Redesigning a minibinder for a biotin carboxyl carrier protein

A tryptophan, with a broad ring for packing and an NH group for hydrogen bonding, stands out on one strand of this binding site. It belongs to the target, the biotin carboxyl carrier protein subunit of acetyl-CoA carboxylase from Alphaproteobacteria. All structures and binding effects described here are computed rather than measured.

Target sequence: MVGRRIEGITFGPADIVSEWDLILTSTSATQFEAHVAEGVIGVELLGVSKDAVADHFHLVIDGLPRTVTIGNVRQPNGSVPISMDAYYLEYAIGAKSRTRHSALAHTDPTGLWAPFHGAVNDLLVKPGDHLAPFQPVLQLEAMKVISTLSASAACRVVELCVNPGQTVETGQILARFELLPHDEE

Starting binder sequence: MPFTAYVRLKLYRDEDGELWLEFEVEYEFDGEEYVRVFEVRLPSDPSPEELREIMAEVAVYIWYFIERLER

Here is the predicted structure of the unmutated complex.
């Protein structure tokens, strides 16, 4: 059997050339920042012009005027072309069958996994605690942004697999839970 | 409307040797949390300078997607 698709398995760590994080913050309708390890990429929207096939975004990126063109006609493979006036990459941005939304909605509720590379900022529960659905479990920090991770179902904390200050990788197990019995009808 | 999106970028080669940039976006919209995965095929390994340009383009696309296409 070749080409079996299972979310997160076909392209395991051995296939990965490089990984990194970007945190995008929008502070207004015309300004946002992309936070990367090397610093901040600042973007300001000056205007948009449109034609039959694309939207042309006139921007200032790190103080330099740029035009980013995003196609408004989806390619047969589901992708949308994108380019920048001083540097052009022919590439398609398209939906992959794997989505974290689907995984979060249907993933194993007996575990909590890191959604991104970061550092454990705080643990909000302890082993033995009984948690309600969506109760906060711990906080991860990346690039000065703190994210709160929560239980997906009523459960009891079996194990916290990490400590405050510990660096974690995407997909690393952070906590294990035991599902609580639910009422019968 | 202010927002924060967490993006994990992965540069990898598929089984055919094609180079891909996968970016996995986690964001909140209308009170719900979403994760979206996008892939971009690259013609060659980017230099550090080219990678910064690609990250800027990806950031513009994510912003555009969140502000306009997702609502």
């Amino acid at each position: 059997m070749v080409g079996r698709r299972i979310e997160g398995i076909t392209f395991g760590p051995a296939d990965i050339v490089s990984e990194w994080d970007l945190i995008l913050t929008s502070t207004s309708a015309t300004q946002f920042e992309a936070h990367v390890a090397e610093g901040v990429i600042g973007v300001e929207l000056l205007g948009v012009s449109k034609d039959a096939v694309a939207d042309h975004f006139h921007l200032v990126i790190d103080g330099l005027p740029r035009t980013v063109t995003i196609g408004n006609v989806r390619q047969p493979n589901g992708s949308v072309p994108i380019s920048m006036d001083a540097y052009y990459l022919e590439y398609a941005i398209g939906a992959k069958s794997r989505t974290r939304h689907s995984a979060l909605a249907h993933t194993d509720p007996t575990g909590l996994w890191a959604p991104f590379h970061g550092a454990v900022n705080d643990l909000l529960v302890k082993p033995g605690d009984h948690l309600a659905p969506f109760q906060p479990v711990l906080q991860l920090e990346a690039m000065k942004v703190i994210s709160t991770l929560s239980a997906s179902a009523a459960c009891r904390v079996v194990e916290l697999c990490v400590n405050p200050g510990q660096t974690v990788e995407t997909g690393q197990i952070l906590a294990r839970f035991e599902l609580l019995p639910h009422d019968e009808e | 409307m202010p927002f924060t999106a967490y993006v994990r970028l992965k540069l990898y080669r598929d089984e055919d040797g094609e180079l891909w940039l996968e970016f996995e976006v986690e964001y909140e919209f209308d009170g719900e949390e979403y994760v979206r995965v996008f892939e971009v095929r690259l013609p060659s390994d980017p230099s550090p300078e080219e990678l910064r340009e690609i990250m800027a383009e990806v950031a513009v696309y994510i912003w555009y997607f969140i502000e306009r296409l997702e609502r």

The 71-residue binder has three strands and a helix. Its first strand pairs with the target strand that carries the tryptophan, W20, while its helix lies across a largely hydrophobic face of the target's strands. Each mutant is made from the current lead, the best design up to that point, and compared with it. Replacements are always in the binder.

1. What happens when W63F puts a smaller ring on the binder's helix, where W63 rests against target F32, L45 and F57? Predicted binding is far weaker, and the starting design remains the current lead. The mutant cannot be placed on the target with confidence, so its contacts are unknown. The large tryptophan ring probably anchors the helix by covering more of this hydrophobic patch than phenylalanine can.

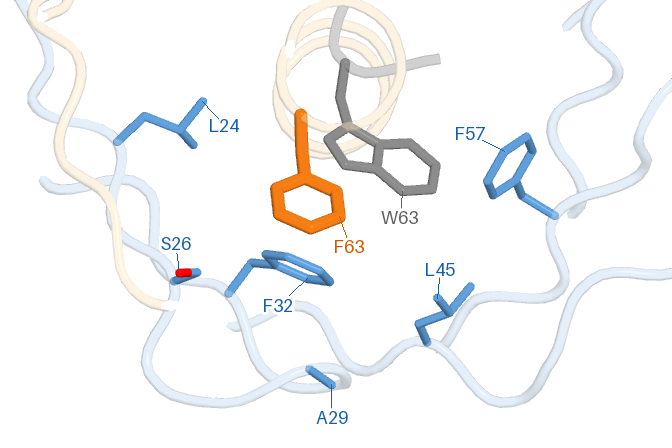
W63F is shown with the old side chain in gray, the new one in orange, and target residues, including F32, L45 and F57, in blue. Each close-up shows one of several predicted models, with close polar atoms joined by dashes; some don't hold up in repeat predictions, and the text doesn't count them.

2. How do R13K, E33R and F38P fare together? On the binder's first strand, R13 makes a backbone hydrogen bond with target D15; on its third, E33 grazes target H101 and F38 leans on target I93. The mutant comes out behind in the prediction. The binder shifts, its K13 and R33 find no lasting partner, and P38 meets target Y91. Proline lacks a backbone NH and may disturb the strand, but no single replacement can be blamed.

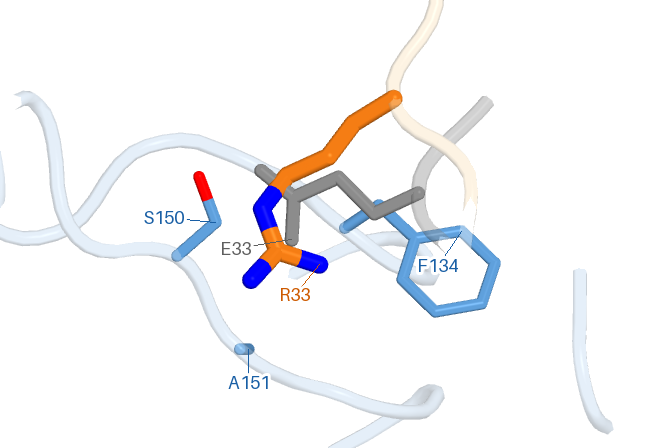
E33R is shown with target F134, S150 and A151.

3. What does M55Y do in the helix, where the binder's methionine touches target W20 and L22? The modelled interface deteriorates. The tyrosine keeps both contacts, forms a hydrogen bond with target W20 and reaches target V36 and I41, while the binder changes position. Added contacts need not mean a better fit: the rigid ring may be too bulky for the helix to sit as it did.

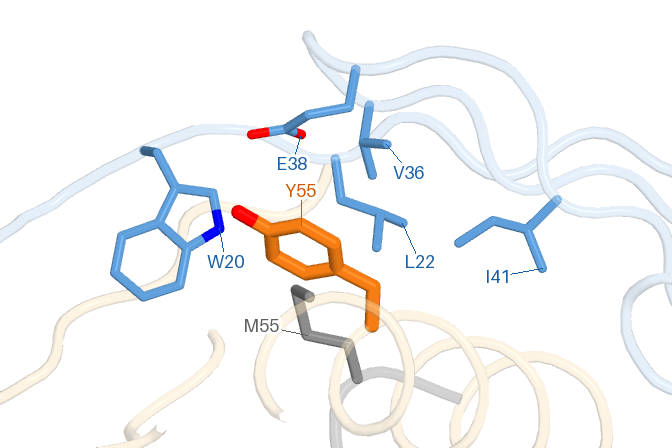
M55Y appears among target W20, L22, V36 and I41.

4. Does it matter if E39D shortens the third-strand glutamate that lies against target K96? The replacement is predicted to be harmless, but brings no gain and is not kept. The aspartate only brushes target A92 and A95, which suggests that the glutamate's contact with the lysine contributes little.

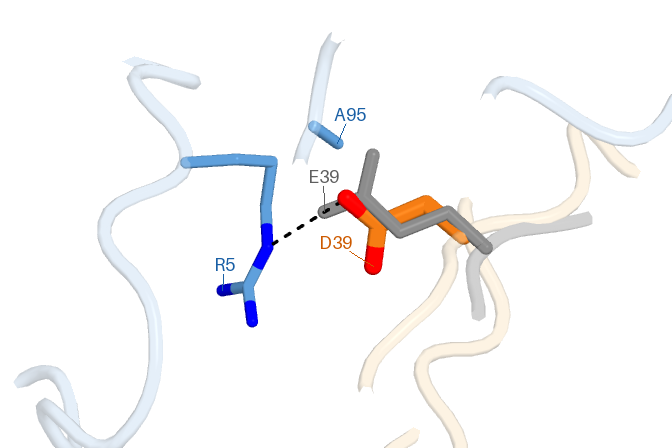
E39D is shown near target R5 and A95, with the old binder superimposed on the new pose.

5. Binder Y6, on the first strand, touches target I23 and F116 and forms a hydrogen bond with target S147, so what follows from Y6W? Predicted binding is about the same, and the current lead stays. Of those partners, the tryptophan retains only I23. The binder shifts, and its E39 and R41 gain backbone hydrogen bonds with target A92 and E90, while its Y61 leaves target I93. Gains and losses may roughly cancel.

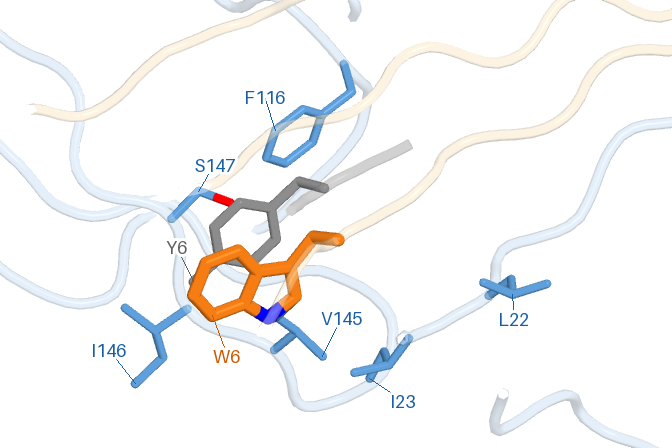
Y6W is drawn beside target I23, F116 and S147.

6. What is the effect of R36M, at a third-strand position with no stable target contact? The calculation disfavors it. The methionine finds no steady partner either, though the binder moves. The contacts do not explain this result.

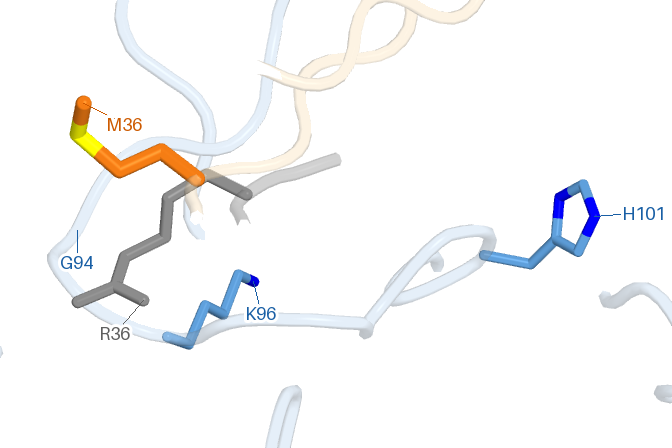
R36M is shown with target G94, K96 and H101.

7. How does the first strand respond to L9F, where the leucine pairs its backbone with target W20 and packs against target W20 and L22? Predicted binding is weaker. The phenylalanine preserves these contacts, but the binder shifts, separating its F3, L51 and R52 from target L24, W20 and I41, respectively. Among its present neighbors, the larger ring seems to fit only at a cost elsewhere.

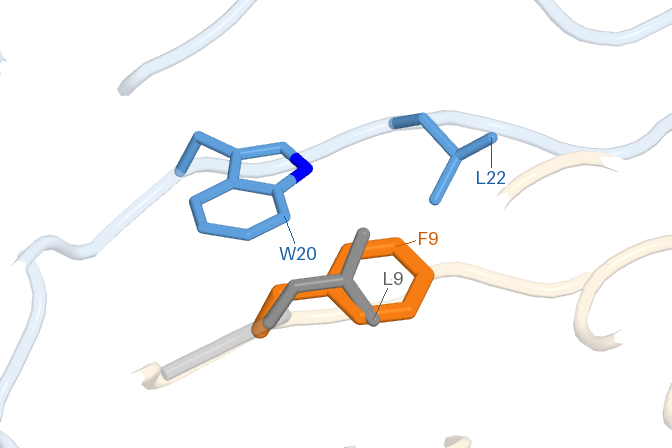
L9F appears beside target W20 and L22, with the old binder overlaid on the new pose.

8. What comes of combining V7M, V35Y and R68Y? Binder V7 pairs with and touches target L22 from the first strand, V35 meets target R100 from the third, and R68 on the helix lies near the like-charged target K50. The combination is predicted to be harmful. In the shifted binder, M7 adds target L24, Y35 adds target H101, and Y68 skims target A29. These changes look reasonable locally, so the contacts offer no clear cause.

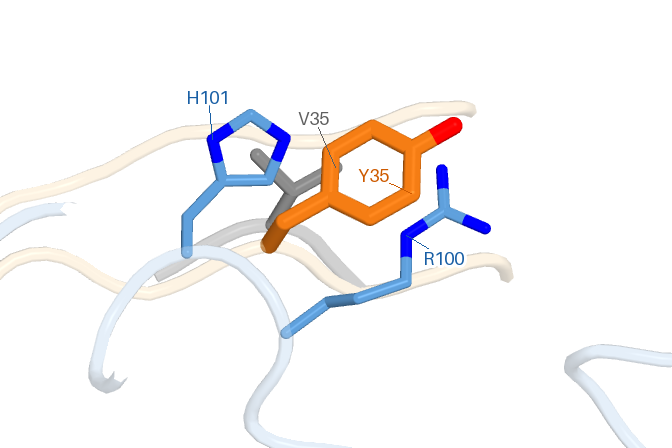
V35Y is drawn with target R100 and H101, with the old binder superimposed on the new pose.

9. What difference does one hydroxyl make when F38Y alters the third-strand ring resting on target I93? This mutant falls behind in the prediction. The tyrosine holds no steady target contact, although the repositioned binder brings V40 against target L89 and R41 into a salt bridge with target E90. A polar tip may make the ring less suited to its hydrophobic seat.

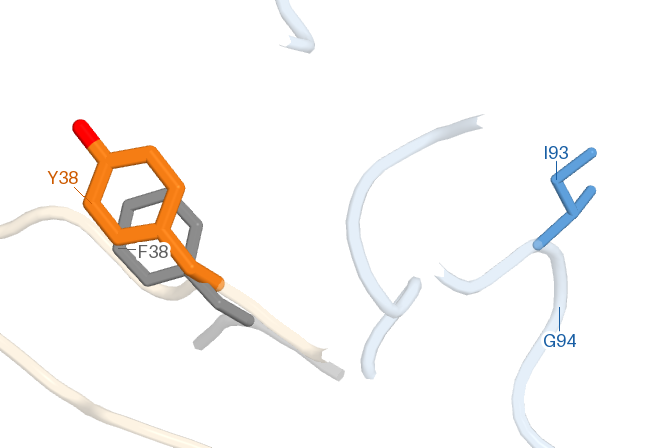
F38Y is shown next to target I93 and G94.

10. Where do L9F, L11E and F38V leave the design? Binder L9 touches target W20 and L22, and binder F38 touches target I93. On the first strand, L11 pairs with the backbone of target V17 and S18 and packs against target V17 and W20. The modelled interface deteriorates, so the starting design still leads. Binder F9 now meets target D21, while E11 and V38 have no lasting contacts, and the binder's R8, K10 and R13 each lose an interaction. A charge at hydrophobic position 11 plausibly loosens the strand pairing, though that replacement is not tested alone.

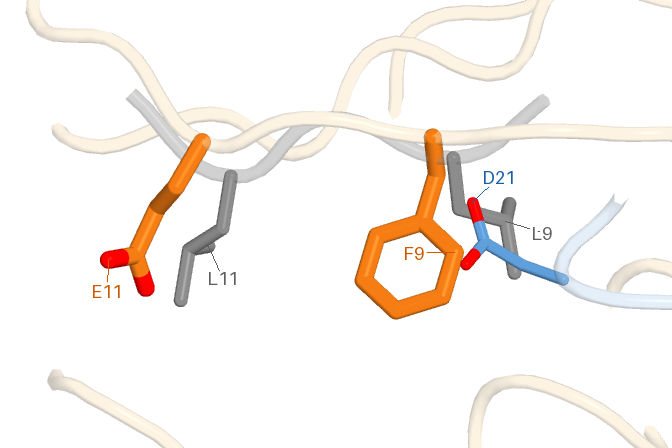
L11E and L9F appear with target D21, with the old binder overlaid on the new pose.

11. What about L9F, E39N and M55E, given that binder L9 and M55 both touch target W20 and L22, and binder E39 touches target K96? The mutant comes out ahead in the prediction and becomes the current lead, carrying all three replacements forward. Binder F9 keeps the leucine's contacts, N39 has no steady partner, and E55 forms a hydrogen bond with target W20, presumably through the ring NH. The binder shifts, and its F38 and Y61 leave target I93. Since L9F alone is disfavored, its companions matter. Perhaps withdrawing the methionine makes room for the ring while the glutamate secures the tryptophan, but their shares cannot be separated.

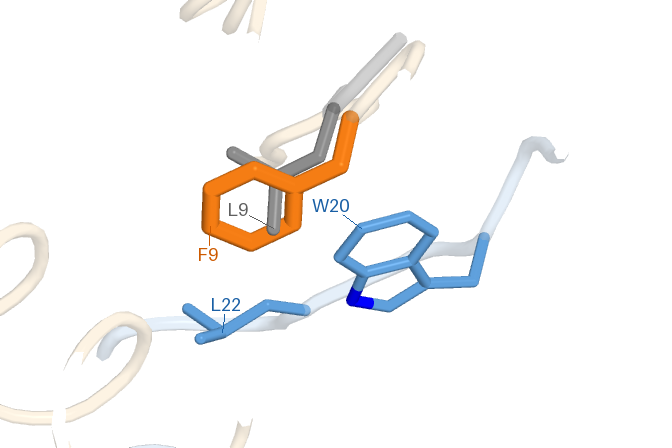
L9F is shown against target W20 and L22.

12. How does E57L play out in the helix, where the glutamate now rests on target M84? The modelled interface improves, and this mutant becomes the current lead. The leucine nestles among target V68, I82, M84 and Y91. As the binder resettles, its F23 and F38 contact target I93, and its N39 forms a backbone hydrogen bond with target G94. This hydrophobic cluster probably suits leucine because burying a charged glutamate means stripping away its water.

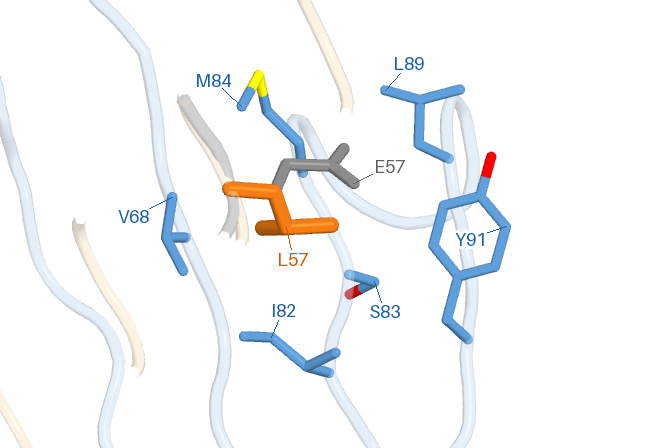
E57L appears among target V68, I82, M84 and Y91, with the old binder superimposed on the new pose.

13. Binder R41, on the third strand, only grazes target Y91 and A92, so what does R41P change? The replacement is disfavored by the calculation and is dropped. The proline lightly touches target E90 and T99. Elsewhere, binder Y12 gains target A14, binder Y6 loses target F116 and S147, and binder E55 approaches the like-charged target E38. That repulsion, or proline's constraint on the strand, may contribute.

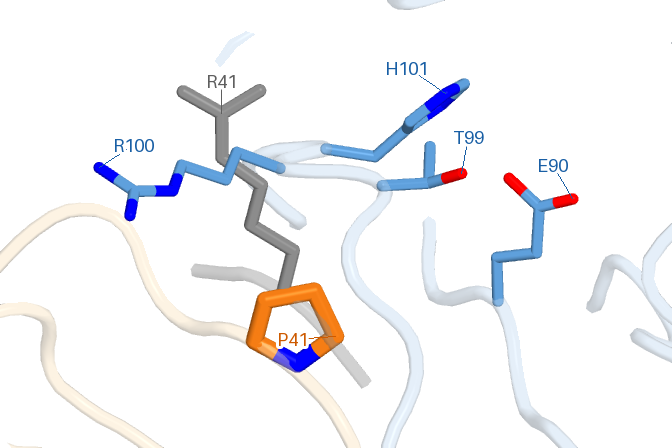
R41P is drawn with target E90, T99, R100 and H101.

14. What results when A59Y enlarges a helix residue that just reaches target L24, F32 and A34? Predicted binding is weaker than for the current lead. The tyrosine packs against all three and target L22, and the binder also gains contacts with target A14 and S83. However, binder Y6 loses target F116 and S147, and binder R8 loses its salt bridge with target D21. The ring may act as a wedge beside the paired strands.

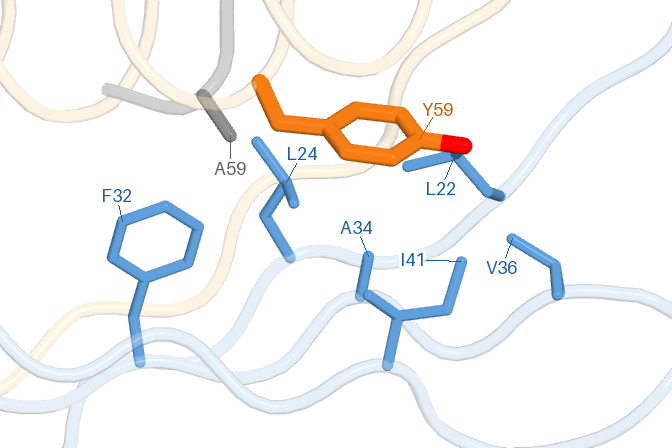
A59Y is shown among target L22, L24, F32 and A34.

15. How do R8V, E24I and L51H work as a set? Binder R8 forms salt bridges from the first strand to target E19 and D21, E24 on the second strand has no stable target contact, and L51 on the helix touches target W20. The set is predicted to be harmful and is not kept. Binder V8 merely brushes target W20 and D21, I24 remains unengaged, and H51 still meets target W20. The shifted binder gains a contact with target V36, but its Y6 loses target F116 and S147 and its I54 leaves target Y91. The missing salt bridges are a plausible cause, though the replacements are not tested separately.

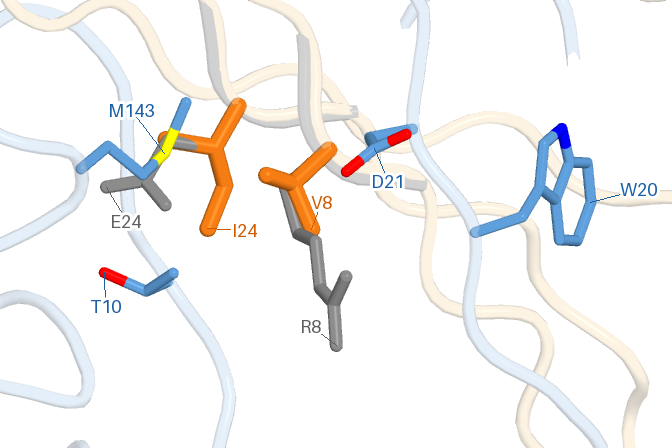
R8V and E24I appear with target T10, W20, D21 and M143, with the old binder overlaid on the new pose.

The best design overall is mutant 12, which carries L9F, E39N, M55E and E57L. It comes out far ahead of the starting design in the prediction, and its interface is modelled with confidence.

Final binder sequence: MPFTAYVRFKLYRDEDGELWLEFEVEYEFDGEEYVRVFNVRLPSDPSPEELREIEALVAVYIWYFIERLER

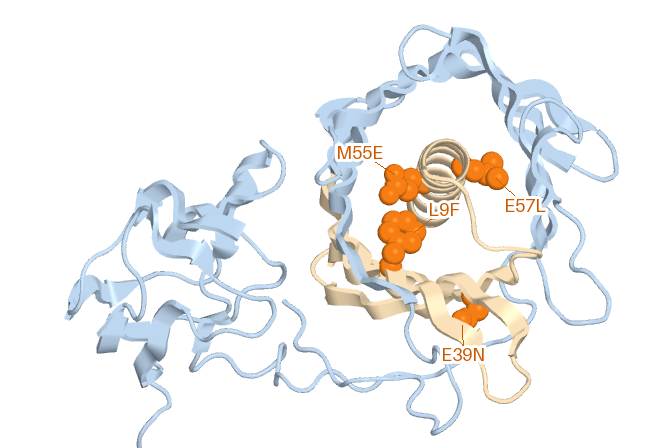
The final complex shows the target in pale blue and the binder in pale orange, with side chains that differ from the start as orange spheres.

What does this target want from a binder? The predictions favor a first strand that pairs along the target backbone from D15 to S26. On that binder strand, hydrophobic residues at 7, 9 and 11 cover target V17, W20 and L22, and arginine at 8 meets the acidic target E19 and D21. Position 6 accepts tyrosine or tryptophan. Around target W20, binder F9 is favored in company with a hydrogen-bonding E55 and with N39 on the third strand.

On the binder's helix, the predictions favor tryptophan at 63 against target F32, L45 and F57, and leucine at 57 against target V68, I82, M84 and Y91, with binder V60, Y61 and Y64 extending the hydrophobic cover. They disfavor a smaller ring at binder position 63, tyrosine at 38, 55 or 59, methionine at 36 and proline at 41. Less certainly, because these come only in combinations, they also argue against proline at 38, a charge at 11 and losing the arginine at 8.